The target was a DUF5043 domain-containing protein from Bacteroides.

Target sequence: MKKIFILISLLYNVSLALAQTNYYTTTKTFNEQGYIYQCDVDTESGDINLYNKNNKWTYIDQMKKGTNTPFYVTPENYSPLYVKDKNEAYNDSIFKVIVNNALADYKGKMKGFELIIITCTDSETGRISEVLFNFADFTPYATIPVSIYREIETKLIGLKYTLTPLAKTLNYVYQWWPIEPK

Starting minibinder sequence: SRKEREKELKEELDNIKDGSNEEILKEVKKLFAKFGQPYTSIILRFLRRKGFSKEESYSAYKSMVRSLR

Predicted structure:
Amino acid sequence: MKKIFILISLLYNVSLALAQTNYYTTTKTFNEQGYIYQCDVDTESGDINLYNKNNKWTYIDQMKKGTNTPFYVTPENYSPLYVKDKNEAYNDSIFKVIVNNALADYKGKMKGFELIIITCTDSETGRISEVLFNFADFTPYATIPVSIYREIETKLIGLKYTLTPLAKTLNYVYQWWPIEPK
Amino acid sequence: SRKEREKELKEELDNIKDGSNEEILKEVKKLFAKFGQPYTSIILRFLRRKGFSKEESYSAYKSMVRSLR
Repeated sequence: MKKIFILISLLYNVSLALAQTNYYTTTKTFNEQGYIYQCDVDTESGDINLYNKNNKWTYIDQMKKGTNTPFYVTPENYSPLYVKDKNEAYNDSIFKVIVNNALADYKGKMKGFELIIITCTDSETGRISEVLFNFADFTPYATIPVSIYREIETKLIGLKYTLTPLAKTLNYVYQWWPIEPK
Repeated sequence: SRKEREKELKEELDNIKDGSNEEILKEVKKLFAKFGQPYTSIILRFLRRKGFSKEESYSAYKSMVRSLR
């Protein structure tokens, strides 16, 4: 009796693990109603990039306007691209609210794993114009359907930041936002 | 161009001498500081080829990016 219940419990837990869906196992296009998403998978590293196929800045270098001169913030040459002000603090809180609300059905399941949200901000307006999602294939983010990522994208588009003079010299502003949802 | 910078990074990564994981990461951090953060898959793939697990590679890369913020 006890051995049978233990075996049944183990089989049940294995079945639950096998029921999880990984949507992002290979490079492919998600052709949805009203939007098209691209998933780029590097199978050797497990690195996944997931983004709206209409995005124009994906894999385009951040550059000084009117030149072919790449610019990236580095630890050795750090210069901030966003002004630290009350508007930034407010937008950071909204950013977290948007992410947590979209992932509400997954609450507590993302512990120990960060989602990396990459924003491409328009250097003239200071508004987020494009969003890309980056995560590893071994994280629970691989089990989240593309429609949830699309919800996050649409709600982040248009959030306005104050840009520094340096940022305004760029073709677009690239920013990495690691987030651990609740 | 992006392709030219990617080629340069791959060539410099290939020049890193064999060594301990710590020695390899020290050299990769120098190249990360030189090239910046948009070359994620290239760095992660290199670390995988040096015997880092997917989890070790991603954790090391995230640590490099956090040094920018």

All structures and binding outcomes described here were predicted by computation, and none was measured.

## Mutant 1: L44I

L44I, in the binder's third helix, was predicted to be severely damaging. Leu44 had packed against target Asp47, whereas isoleucine lay against target Ser45. Binder Arg48 lost its contact with that serine and its hydrogen bond to the backbone of target Glu44, and binder Arg2 lost a salt bridge to target Asp61. Isoleucine is the same size as leucine but branches closer to the backbone, so shape was the likely problem. The starting design remained the incumbent.

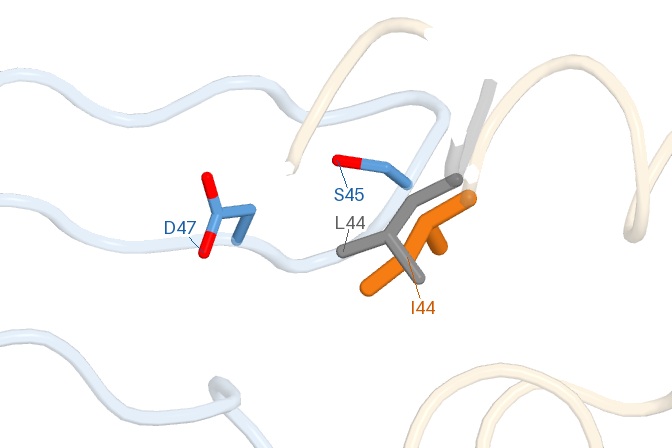
L44I beside target Ser45 and Asp47, with the old side chain in gray, the new one in orange and target residues in blue. Each close-up shows one of several predicted models, with close polar atoms joined by dashes; the description keeps to bonds found in a majority of the models.

## Mutant 2: K62H/V65A

The paired substitutions K62H/V65A, in the fourth helix, were predicted to be advantageous. Lys62 had formed a salt bridge with target Glu114, while histidine packed against target Ile116 and Trp176. Alanine kept the contact that Val65 had made with Trp176, and binder Arg66 gained one with target Pro178. More compact side chains may have suited this nonpolar patch, although neither substitution could be credited alone. This mutant became the incumbent.

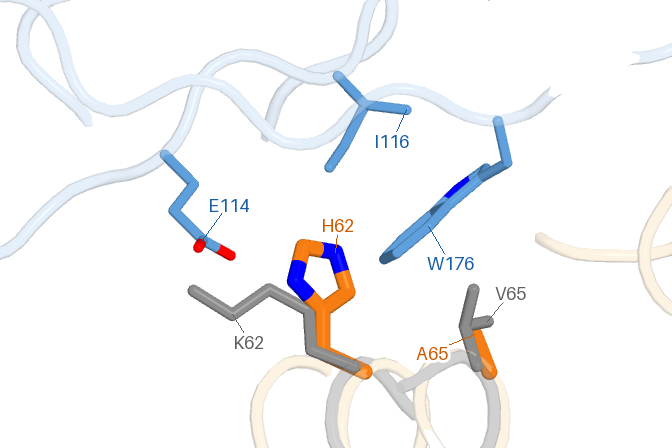
K62H/V65A with target Glu114, Ile116 and Trp176.

## Mutant 3: H62P

H62P was predicted to be tolerated, with no real gain or loss. Proline retained the histidine's contact with target Ile116 but not with Trp176. Small new contacts may have compensated, including binder Gln37 with target Ile118 and binder Pro38 with target Tyr59. Proline usually strains a helix, so the result suggested a forgiving position. The incumbent kept His62.

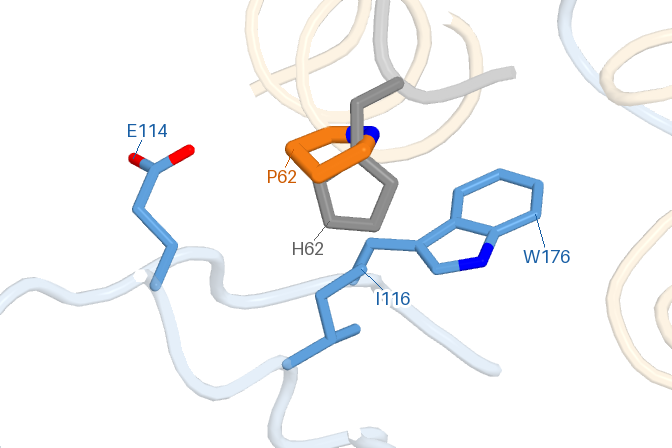
H62P near target Glu114, Ile116 and Trp176.

## Mutant 4: T40K

The prediction for T40K, in the third helix, was essentially neutral. Thr40 had only grazed target Asp47, and the longer lysine reached a hydrogen bond with target Asn134. However, binder Gln37 lost contact with target Tyr174, as did binder Arg66 with target Pro178. The new bond may simply have balanced the lost packing, and the substitution was not retained.

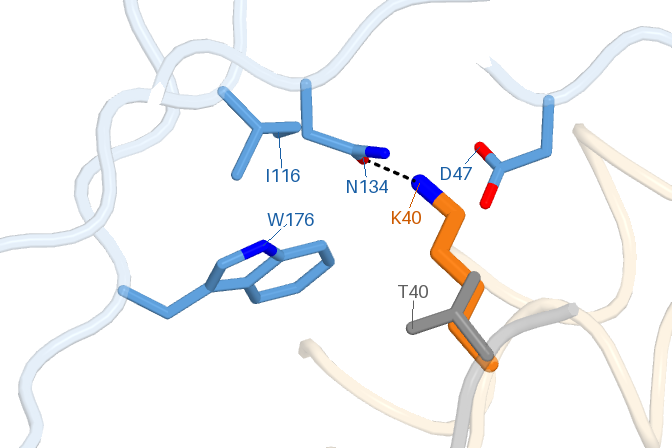
T40K among target Asp47, Ile116, Asn134 and Trp176.

## Mutant 5: R45K

One turn along the same helix, R45K was predicted to be tolerated. Like arginine, lysine formed a salt bridge with target Asp42 and packed against target Glu44. Either long, positive side chain appeared to suit this acidic patch, and the incumbent was unchanged.

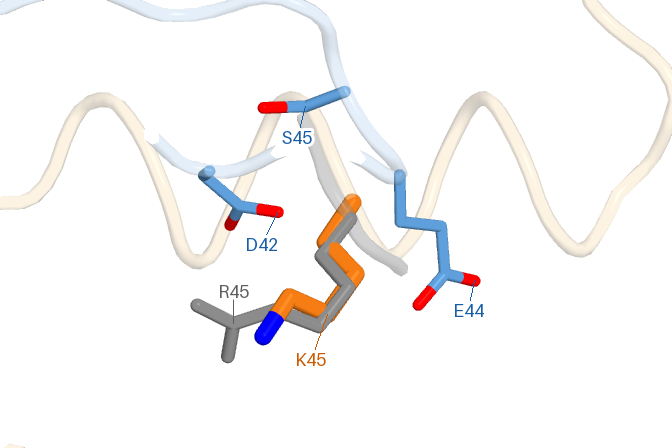
R45K facing target Asp42, Glu44 and Ser45.

## Mutant 6: K54A/S67R

K54A/S67R altered both ends of the fourth helix and was predicted to be damaging. Lys54 had formed a salt bridge with target Asp137 and packed against target Ser45, Gly46 and Phe138. Alanine kept only the Phe138 contact. Position 67 stayed peripheral, with serine brushing target Pro75 and arginine brushing target Gln175. Removal of the lysine was the more plausible cause, though the pair did not isolate it. Both substitutions were discarded.

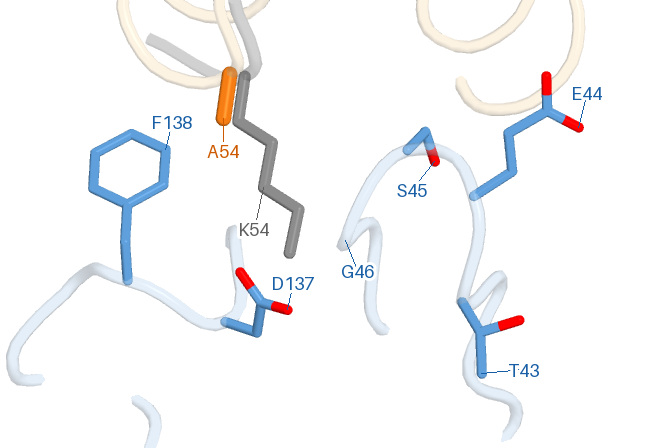
K54A with target Ser45, Gly46, Asp137 and Phe138.

## Mutant 7: R66S

Shortening a fourth-helix side chain with R66S made little predicted difference. Arg66 had paired with target Glu114 and packed against target Trp176 and Pro178, whereas serine made no lasting contact. Binder His62 also left Trp176, while binder Tyr61 moved against it. The salt bridge was apparently dispensable, as ion pairs exposed to water often are. The incumbent retained arginine.

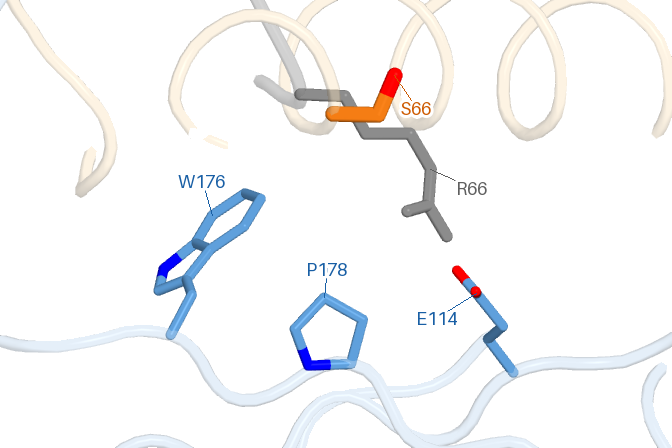
R66S beside target Glu114, Trp176 and Pro178.

## Mutant 8: G36M/R49Y

A damaging effect was predicted for G36M/R49Y. In the loop before the third helix, Gly36 had scarcely reached target Tyr72, while methionine packed against target Tyr72, Tyr174 and Trp176. Within that helix, Arg49 had formed a salt bridge with target Glu44, and tyrosine found no stable partner. The binder also shifted, breaking the hydrogen bond from its Arg48 to the Glu44 backbone. Loss of charge, loss of glycine's flexibility or both could have outweighed the new packing. Neither substitution was carried forward.

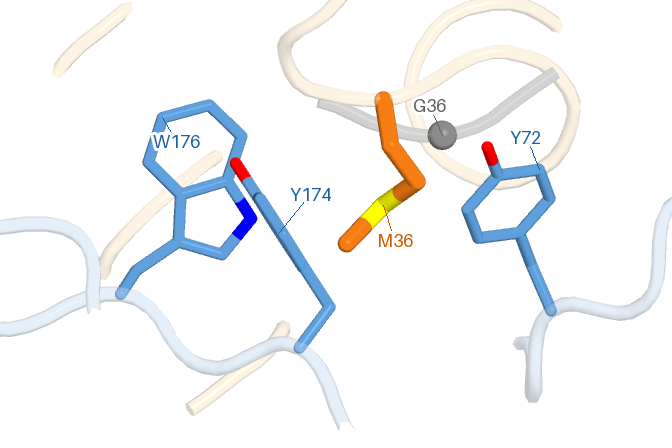
G36M near target Tyr72, Tyr174 and Trp176, with the old binder superimposed on the new pose.

## Mutant 9: K54R

Conservative as it was, K54R was predicted to be highly damaging. Arginine preserved the salt bridge with target Asp137 and the contact with target Phe138, but lost the lysine's packing against target Ser45 and Gly46. Binder Arg48 again lost its hydrogen bond to target Glu44, and binder His62 parted from target Trp176. Positive charge was therefore insufficient. Since alanine had also lost the Ser45 and Gly46 contacts, the site probably favored the long, narrow shape of lysine, which stayed in the incumbent.

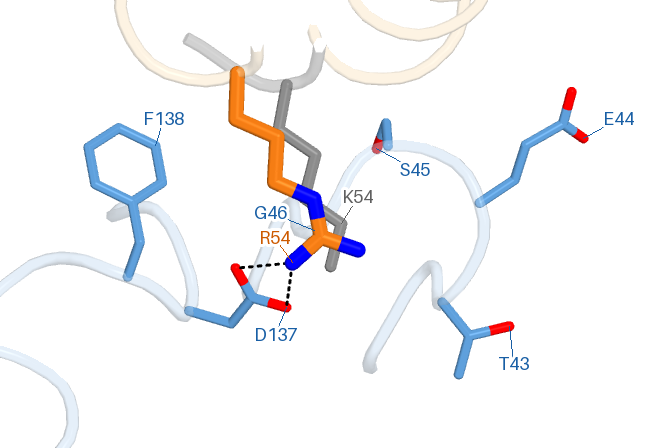
K54R with target Ser45, Gly46, Asp137 and Phe138.

## Mutant 10: Q37Y

Q37Y, in the loop before the third helix, was predicted to be advantageous. Gln37 had packed against target Tyr174 and Trp176. Tyrosine kept both contacts, extended over target Val73, Thr74 and Pro75, and formed a backbone-to-backbone hydrogen bond with Val73. Binder His62 also gained a hydrogen bond to target Glu114. The broad ring probably covered this aromatic surface more fully, outweighing losses that included the salt bridge from binder Arg2 to target Asp61. The mutant replaced the incumbent.

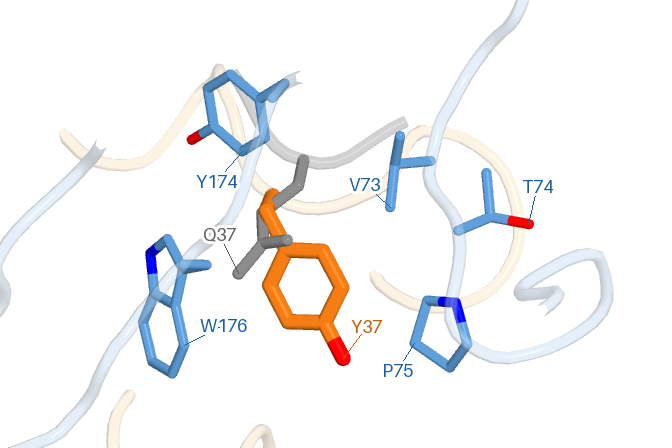
Q37Y against target Val73, Thr74, Pro75, Tyr174 and Trp176.

## Mutant 11: A33G

In the second helix, A33G was predicted to be tolerated. Alanine and glycine each made only glancing contact with target Thr74 and Pro75, so the methyl group seemed to contribute little. Binder Arg69 gained a hydrogen bond to the backbone of target Trp176 without an overall benefit, and Ala33 was kept.

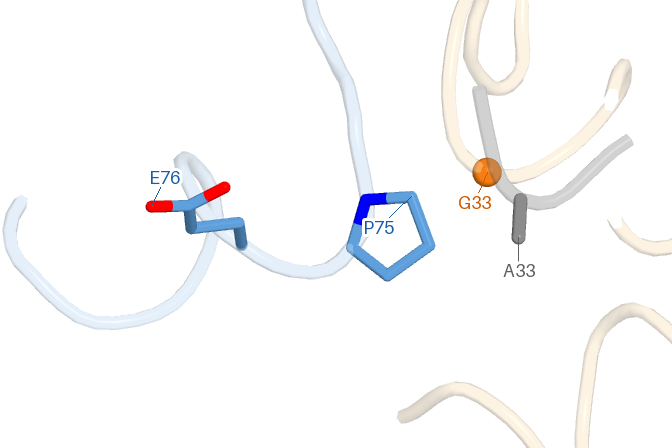
A33G near target Pro75 and Glu76.

## Mutant 12: Y61L

The fourth-helix substitution Y61L was predicted to be advantageous. Binder Tyr61 had been only in marginal contact with target Trp176, whereas leucine packed against target Ile116, a natural aliphatic partner. The binder settled into a different pose, with its Phe32 against Trp176 and its Arg5 in a salt bridge with target Asp61. Binder Tyr37 left target Val73 and now hydrogen-bonded to target Tyr172 and the backbones of target Trp57 and Tyr59. Removing the bulky ring at position 61 may have allowed a better overall fit. This mutant became the incumbent.

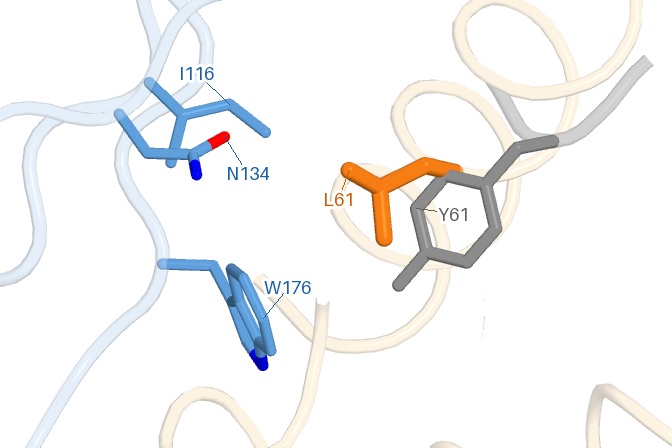
Y61L with target Ile116, Asn134 and Trp176.

## Mutant 13: Y37Q/H62K

Y37Q/H62K restored two starting residues and was predicted to be neutral. In the loop, glutamine reproduced the tyrosine's hydrogen bonds to target Trp57, Tyr59 and Tyr172, and still packed against target Ile118, Tyr174 and Trp176. Lysine touched target Glu114 but lacked the histidine's hydrogen bond to it and contact with target Ile116, which binder Tyr58 now reached. The earlier advantage of Tyr37 may thus have depended on the earlier pose, although the two reversions could have offset each other. Neither was adopted.

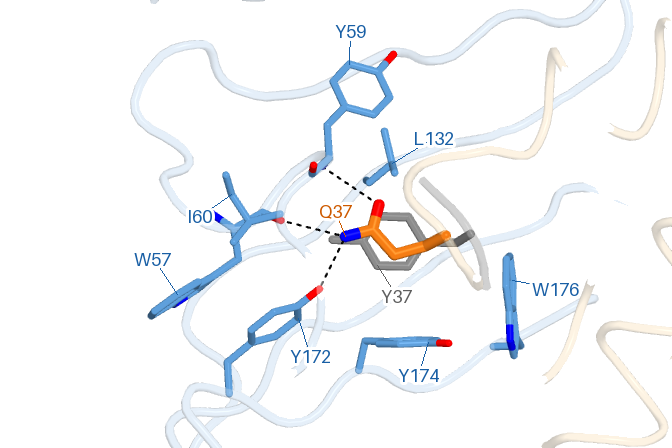
Y37Q among target Trp57, Tyr59, Tyr172, Tyr174 and Trp176.

## Mutant 14: K34R

K34R, in the second helix, was predicted to be tolerated. Both side chains packed against target Tyr72, and both offered a long, positively charged chain that could rest on an aromatic ring. With nothing gained, the incumbent stood.

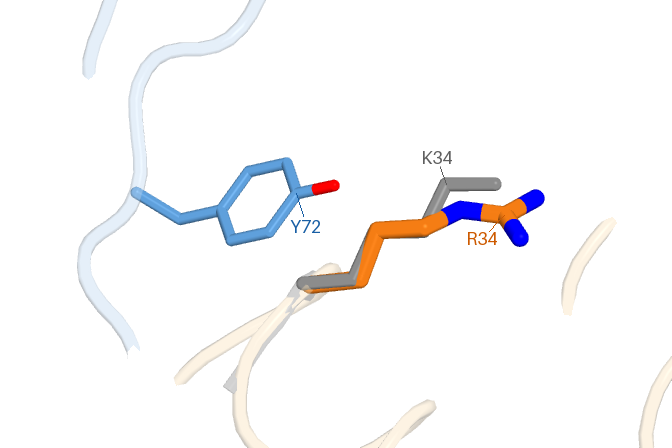
K34R beside target Tyr72.

## Mutant 15: Y58W/H62Y

No appreciable change was predicted for Y58W/H62Y, which enlarged two fourth-helix rings. Tyr58 had hydrogen-bonded to target Asn134 and to the backbone from there to Ala136. Tryptophan bonded instead to the backbone of target Ser45 and added packing against target Gly46 and Asp47, while staying against target Phe135, Ala136 and Phe138. Tyr62, like histidine, packed against target Glu114 and Ile116, but directed its hydrogen bond to the Glu114 backbone. The exchanges appeared roughly even, and the pair was not retained.

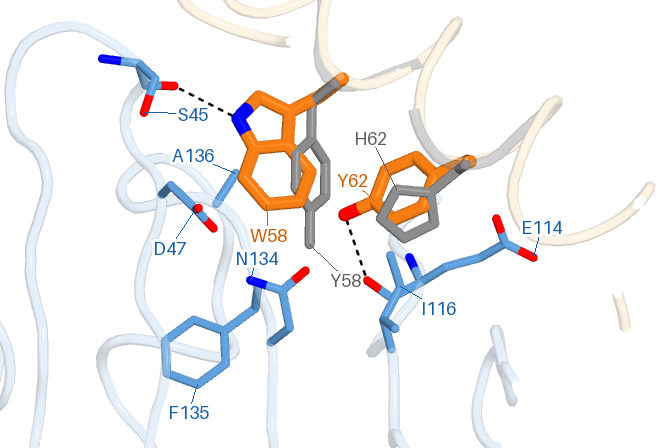
Y58W/H62Y with target Ser45, Asp47, Glu114, Ile116, Asn134, Phe135 and Ala136.

## The design and its target

The best design was mutant 12, carrying Q37Y/Y61L/K62H/V65A. It was predicted to bind far better than the starting design, with a confidently modelled interface.

Final sequence: SRKEREKELKEELDNIKDGSNEEILKEVKKLFAKFGYPYTSIILRFLRRKGFSKEESYSALHSMARSLR

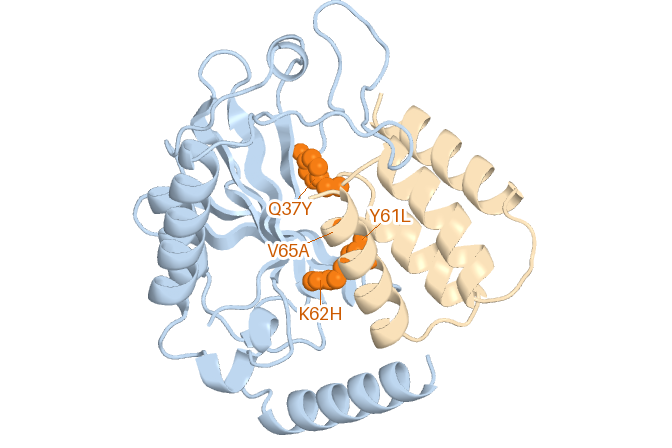
The final complex, with the target in pale blue, the binder in pale orange and the side chains that differ from the start as orange spheres.

The predictions favored compact nonpolar side chains facing target Ile116 and Trp176: leucine at binder position 61 and, though tested only in a pair, alanine at 65. Binder position 37 suited a residue able both to pack and to hydrogen-bond around target Tyr172, Tyr174 and Trp176, preferably tyrosine, although glutamine served in the final pose. An aromatic residue at binder position 58 covered target Phe135, Ala136 and Phe138. Binder positions 33, 34, 40, 62 and 66 were comparatively permissive.

On the acidic side of the site, the predictions favored arginine or lysine at binder position 45 opposite target Asp42 and, less certainly, arginine at 49 opposite target Glu44. Shape appeared to matter most at binder Leu44, against target Asp47, and binder Lys54, against target Asp137 and Phe138. The substitutions most clearly to avoid were isoleucine at 44 and arginine at 54, which caused the largest predicted losses despite closely resembling the residues they replaced.